Substitutions in a minibinder for a Fusobacterium phosphotransferase

The binder covers a mostly helical surface of phosphoenolpyruvate--glycerone phosphotransferase from Fusobacterium, where hydrophobic side chains mix with serines and glutamates, and neighboring loops add polar, charged and nonpolar groups. The binder is a helical miniprotein of 86 residues. All structures and binding changes here are computed predictions, not laboratory observations.

Target sequence: MVGIVVVAHNPKLSQEIINFCMELKNSDFILENGGGTEDENGYGTCPEVIAKAIRKADQGDGVVILCDLGSSVMNAETAKERLKDEIKVEIVDAPIVEGTIVGVSSNHPKVNLETLVEFIKESKEFPKF

Starting binder sequence: LLEVFRAAFDEADEEYRGRGDFLIVFAFFRHFFAGFFYDKLDDFLEDHSEEDFEEELSDEEFRREFAEEFREEYGEEIDEMIEFKR

Co-folded model of the target and the binder:
Amino acid sequence: MVGIVVVAHNPKLSQEIINFCMELKNSDFILENGGGTEDENGYGTCPEVIAKAIRKADQGDGVVILCDLGSSVMNAETAKERLKDEIKVEIVDAPIVEGTIVGVSSNHPKVNLETLVEFIKESKEFPKF
Amino acid sequence: LLEVFRAAFDEADEEYRGRGDFLIVFAFFRHFFAGFFYDKLDDFLEDHSEEDFEEELSDEEFRREFAEEFREEYGEEIDEMIEFKR
């Protein structure tokens, strides 16, 4: 199945998004925290932390990444490049909370990486009102 | 396949729009619908092609029937999950 990695500057924020989505998880795919730095309480993002999360989440079908901010995207791109010969990775331009919820609820053994990316992108159009 | 998934999902989701928190309702509905859709596709592929499945679900009448079957099978589970999260 496609793995999902959540990358927020605050690793506790990433974890709470994950905790919320665990009640919605419908399959045995891996939902992993890629936020923070190598420091225990490190606020920010780090390609090494993201790369480790990608490896933990991968089951051979690729990994999607959701990011909170542009610098998280930059660090996720660096991690993706480091793993390009090992793991297929897609960073999705979508809101981090809504995109993670859609990714978790839409993921299925028959859903490939490209299809899950397109499902996650649907969250960009969701109204709050 | 993605396009017909979206069309069939939209048909099935029509009755649930506006019921409670949109994203929570969407997530539970998508959860059950994805399972139903791909189970039906797997059954169909035993004797037919993916292209035939796409062609069938391109027809509005077949999409409506597909959506009705989904709601008959999963409607109570979805209603219970939506009520629990209210």
């Amino acid at each position: 199945m496609v793995g999902i990695v959540v990358v927020a500057h605050n690793p506790k924020l990433s974890q709470e998004i994950i905790n919320f989505c665990m009640e919605l998880k419908n399959s045995d795919f891996i939902l992993e925290n890629g936020g923070g730095t190598e420091d225990e309480n490190g606020y920010g993002t780090c390609p090494e932390v993201i790369a480790k999360a990608i490896r933990k989440a991968d089951q051979g079908d690729g990994v999607v990444i959701l990011c909170d901010l542009g610098s998280s995207v930059m660090n996720a791109e660096t991690a993706k490049e480091r793993l390009k010969d090992e793991i297929k990775v897609e960073i999705v331009d979508a809101p981090i909370v809504e995109g993670t919820i859609v990714g978790v609820s839409s993921n299925h053994p028959k859903v490939n990486l490209e299809t899950l990316v397109e499902f996650i992108k649907e969250s960009k159009e969701f109204p709050k009102f | 396949l993605l396009e017909v998934f979206r069309a069939a999902f939209d048909e099935a989701d029509e009755e649930y729009r506006g019921r409670g928190d949109f994203l929570i309702v969407f997530a539970f509905f998508r959860h059950f619908f994805a399972g139903f859709f791909y189970d039906k596709l797997d059954d169909f592929l035993e004797d037919h092609s993916e292209e035939d499945f796409e062609e069938e679900l391109s027809d509005e009448e077949f999409r409506r029937e597909f959506a009705e079957e989904f709601r008959e099978e999963y409607g109570e589970e979805i209603d219970e999950m939506i009520e629990f999260k209210r």

Each candidate is built from the best design so far and compared with it.

Q: Binder Arg6, in helix 1, forms a salt bridge with target Glu122 and a hydrogen bond to the Glu118 backbone. Is R6Y predicted to be affinity-enhancing, affinity-reducing or neutral?

A: Neutral, by prediction, so Arg6 stays. Tyr6 rests against target Phe119 and Glu122, and this packing may offset the lost polar bonds.

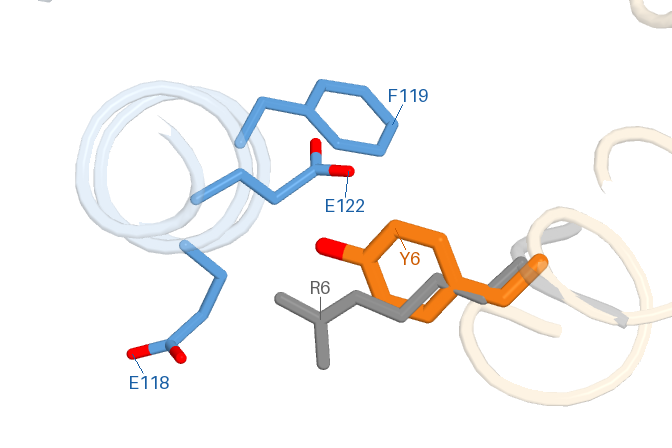
R6Y is shown with the old side chain in gray, the new one in orange, and target Glu118, Phe119 and Glu122 in blue. Here and below, any dashes link polar atoms that lie close in one sampled model; the discussion ignores those that don't recur across predictions.

Q: Binder Gly35, in helix 2, grazes target His108, while Lys85, in helix 4, forms a salt bridge with target Glu23. Do G35S and K85Y together make a better predicted binder?

A: No, it is predicted comparable, and neither is kept. Ser35 still only brushes His108, and Tyr85 hydrogen-bonds to Glu23, perhaps standing in for the salt bridge.

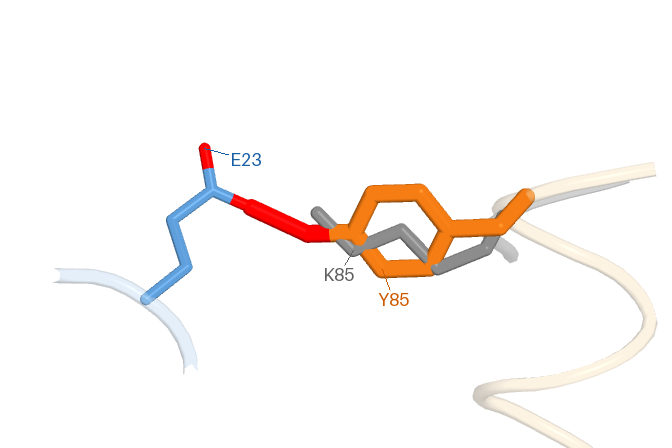
K85Y is shown beside target Glu23.

Q: Binder His31, in helix 2, lies against target Asn26 and hydrogen-bonds to it. Is modelled binding impaired by H31R?

A: No, it is predicted to be preserved, and His31 stays. Arg31 touches target Leu24 and Asn26 and hydrogen-bonds to the Glu23 backbone, apparently an even exchange.

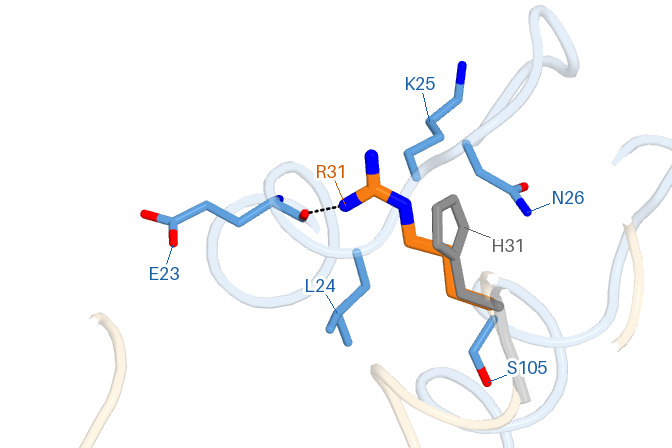
H31R is shown among target Glu23, Leu24, Lys25, Asn26 and Ser105.

Q: Binder Phe28, in helix 2, leans on target Leu24. If F28L were made, would binding suffer?

A: No, it is expected to hold steady, and the substitution is not adopted. The smaller Leu28 scarcely reaches Leu24, which suggests that this contact contributes little.

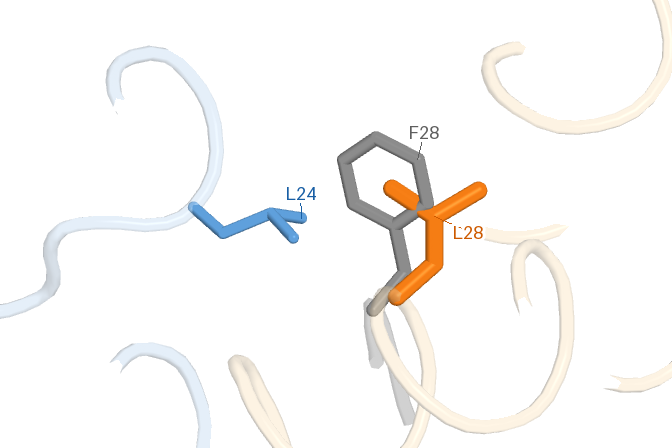
F28L is shown beside target Leu24.

Q: In helix 2, binder Ala27 touches target Leu24. Binder Arg30 lies along target Ser105 and Ser106, hydrogen-bonds to Ser106 and forms a salt bridge with Glu122. How would a candidate carrying A27S and R30S fare?

A: Its predicted binding is worse, and both are dropped. The binder cannot be placed reliably, so its new contacts are unknown. Losing arginine's bonds or putting a hydroxyl beside a leucine could each be costly, but this pair does not separate them.

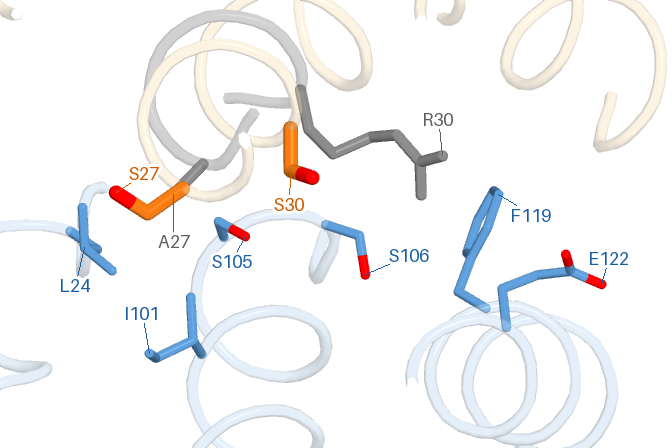
A27S and R30S are shown with target Leu24, Ile101, Ser105, Ser106, Phe119 and Glu122.

Q: Binder Phe26, in helix 2, sits against target Val102 and Phe126. Does F26L raise predicted affinity, lower it or leave it unchanged?

A: It lowers predicted affinity, so Phe26 stays. The modelled placement is too uncertain to assign contacts to Leu26. Plausibly, leucine cannot cover this hydrophobic patch as the broad ring does.

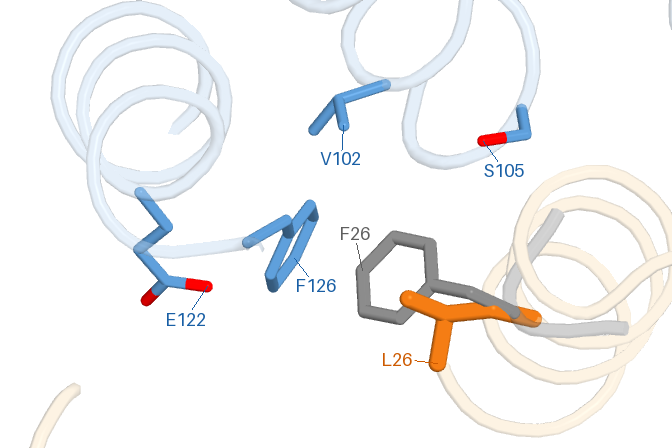
F26L is shown with target Val102, Ser105, Glu122 and Phe126.

Q: Binder Asp13, in helix 1, has no consistent target contact, and Phe28 touches target Leu24. Is a candidate with D13R and F28I predicted to be the better binder?

A: Yes, predicted better, and it becomes the best design so far. Neither new side chain touches the target consistently, and binder His31 loses a hydrogen bond to target Asn26. The contacts do not explain the gain, and neither substitution can be credited alone.

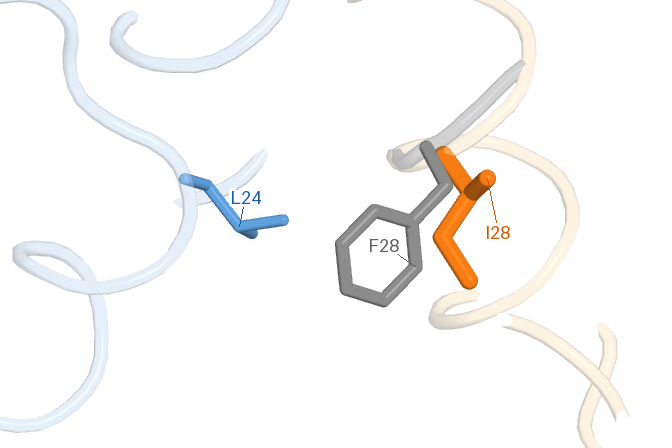
F28I is shown beside target Leu24.

Q: Binder Phe22, in helix 2, now rests on target Phe126 and Pro127. Does F22E impair binding?

A: Not at all; predicted binding is enhanced, and Glu22 is carried forward. It still touches Phe126 but no longer Pro127. This position may be exposed enough for glutamate to lay its methylene groups on the ring while its charge stays in water.

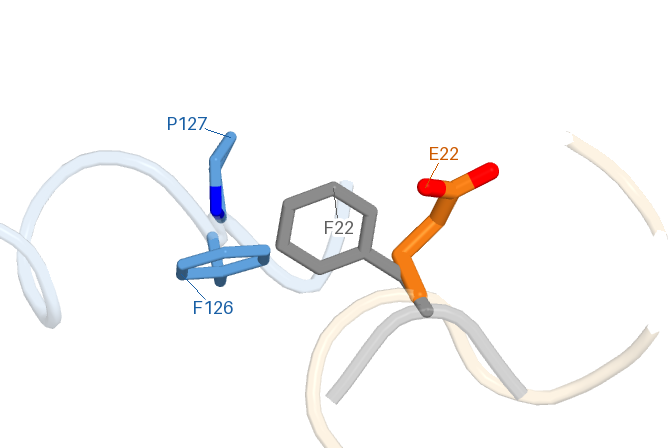
F22E is shown with target Phe126 and Pro127.

Q: Binder Tyr38, in helix 2, lies against His108, Lys110 and Val111 in a target loop. Were the binder to carry Y38R, how would it fare?

A: Far worse than the best design so far, by prediction, so Tyr38 stays. Arg38 touches only Lys110. It probably suffers from losing the ring's broad packing and from bringing a positive charge near that lysine.

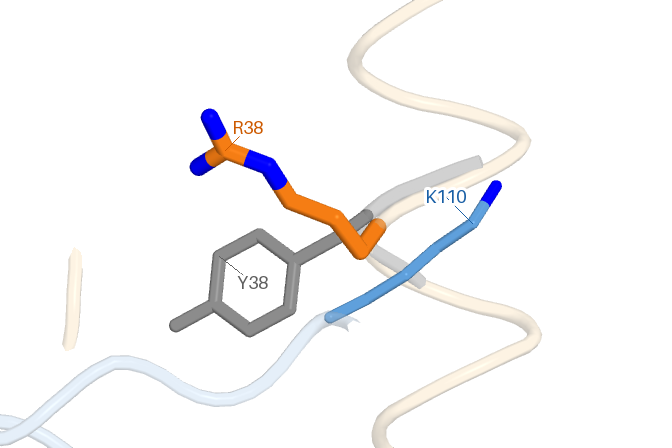
Y38R is shown beside target Lys110, with the old binder laid onto the new pose.

Q: Binder His31 now touches target Leu24 and Asn26, with a hydrogen bond to the Leu24 backbone and another from its own backbone to Asn26. Is H31M affinity-enhancing, affinity-reducing or neutral?

A: Affinity-enhancing, as computed, and Met31 is kept. It preserves the packing and the bond to Asn26, loses the bond to Leu24, and gains contact with target Ser105, including a backbone-to-backbone hydrogen bond. A flexible, uncharged side chain may seat the helix more closely than histidine or arginine does.

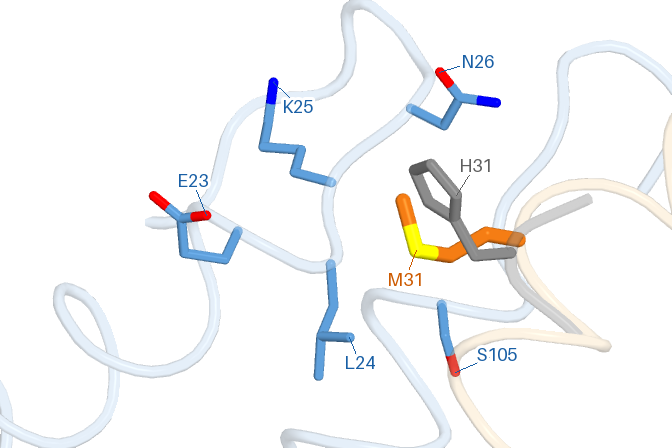
H31M is shown among target Glu23, Leu24, Lys25, Asn26 and Ser105.

Q: Binder Arg30 still runs along target Ser105 and Ser106, bonding to Ser106 and Glu122. Does R30L give the better predicted binder?

A: No, it is predicted far worse and is dropped. Leu30 touches target Ser106 and Phe119 but can make neither polar bond. Binder Ile24 and Ala27 also lose contact with target Phe20 and Leu24, respectively, suggesting that arginine helps position the helix.

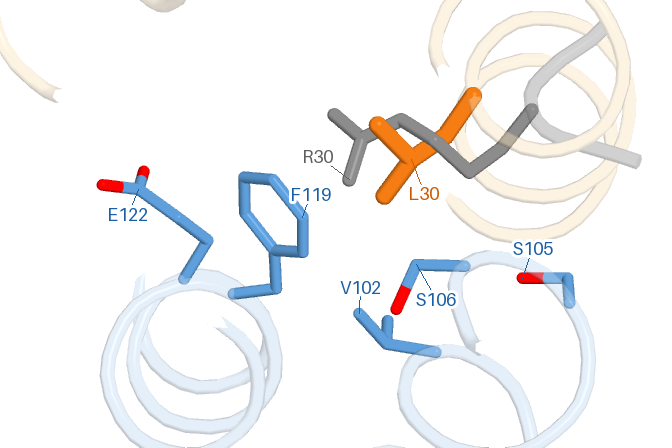
R30L is shown with target Val102, Ser105, Ser106, Phe119 and Glu122.

Q: R30T puts a short polar side chain in place of that same arginine, the partner of target Ser106 and Glu122. Would binding suffer?

A: Yes, predicted binding would suffer greatly, so Arg30 stays. Thr30 hydrogen-bonds to target Ser105 and touches Ser106 and Phe119. Binder Leu1, Leu2 and Phe9 gain contacts, but Arg6 loses its bond to target Glu118, Leu23 leaves target Ile101, and Ala27 leaves target Leu24. Serine, leucine and threonine all lack arginine's reach and charge, which likely explains their shared decline.

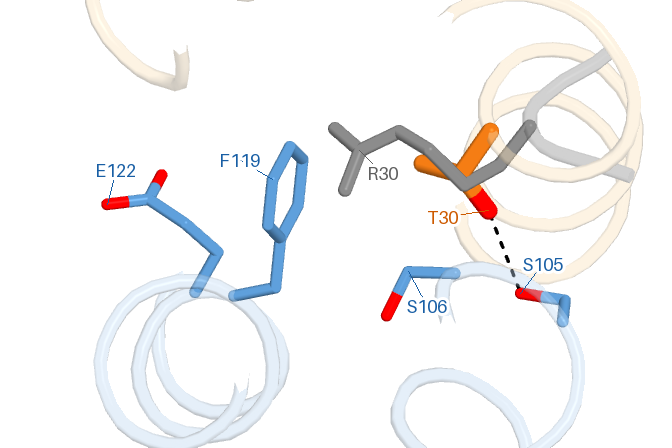
R30T is shown with target Ser105, Ser106, Phe119 and Glu122.

Q: Binder Leu2, in helix 1, rests against target Glu118 and Phe119. How would a candidate with L2I fare?

A: It is predicted to be on par with the best design so far, which keeps Leu2. Ile2 touches the same residues, so this spot seems to accept either branching pattern.

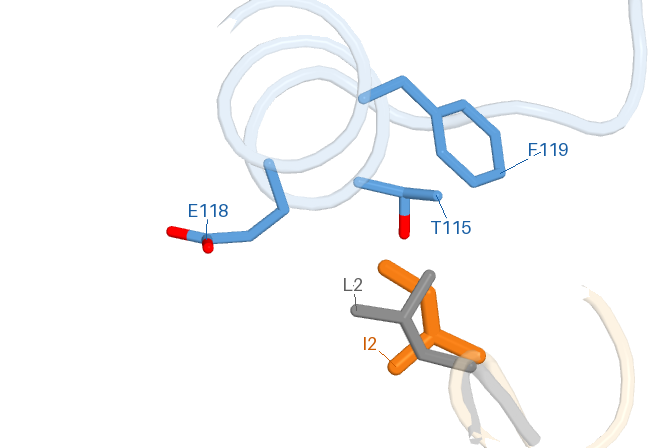
L2I is shown with target Thr115, Glu118 and Phe119.

Q: Binder Leu23, in helix 2, contacts target Glu98, Ile101 and Phe126. Does L23F count as enhancing, reducing or neutral for affinity?

A: Strongly reducing, by prediction, so Leu23 stays. Phe23 keeps those contacts and adds target Val102, but binder Ile24, Ala27 and Met31 lose their packing against target Phe20, Leu24 and Ser105, respectively. The larger ring probably props the helix away from the surface.

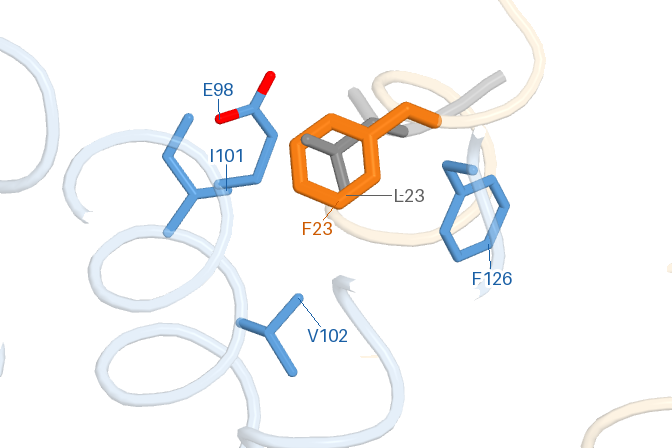
L23F is shown with target Glu98, Ile101, Val102 and Phe126.

Q: Binder Phe29, in helix 2, makes no lasting contact with the target. Is the F29L candidate predicted to bind better?

A: Yes, predicted better, and Leu29 is carried forward. It makes no lasting contact either, and binder Arg6 loses its packing against target Glu122 while keeping the salt bridge. The contacts do not account for the gain, which might arise within the binder's own fold.

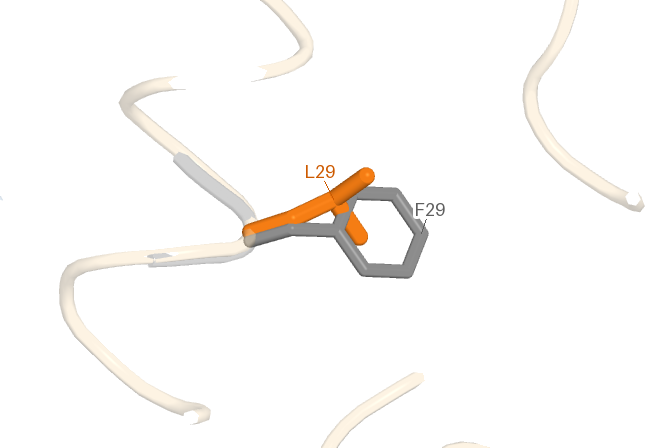
F29L is shown with no target residue close enough to be drawn.

Q: Binder His48 sits in a loop without consistent target contact. Is binding impaired by H48D?

A: No, modelled binding is preserved, and His48 stays. Asp48 does not engage the target either, which is probably why the change matters little.

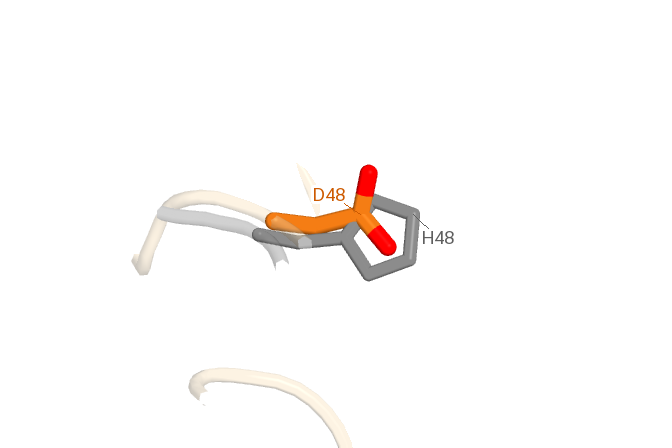
H48D is shown with no target residue near enough to appear.

The best design overall carries D13R, F22E, F28I, F29L and H31M. It is predicted to bind far better than the start, and its interface is modelled with confidence. In this complex, binder Arg13 touches target Phe126 and binder Ala34 touches target His108.

Final binder sequence: LLEVFRAAFDEAREEYRGRGDELIVFAILRMFFAGFFYDKLDDFLEDHSEEDFEEELSDEEFRREFAEEFREEYGEEIDEMIEFKR

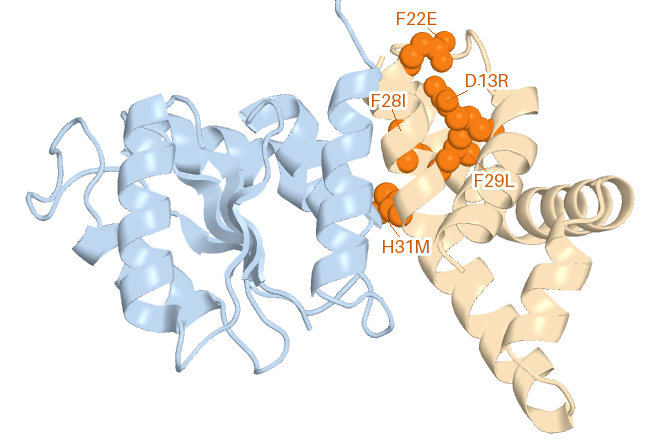
The whole final complex is shown with the target in pale blue, the binder in pale orange and the side chains that differ from the start as orange spheres.

The predictions favor an interface carried by binder helix 2. They prefer the long, positive Arg30 for reaching target Ser106 and Glu122, and the aromatic Phe26 against target Val102 and Phe126. They also prefer the medium-sized Leu23 beside target Ile101, the Tyr38 ring across the target's His108 to Val111 loop, and the flexible, nonpolar Met31 among target Leu24, Asn26 and Ser105.

Elsewhere on the binder, the predictions favor glutamate over phenylalanine at position 22 and leucine over phenylalanine at 29, with Arg13 and Ile28 supported only as a pair. Positions 2, 6, 35, 48 and 85 tolerate the alternatives tried. The changes to avoid, by prediction, are a shorter uncharged residue at 30, a bulky ring at 23, and trading the ring for leucine at 26 or for arginine at 38.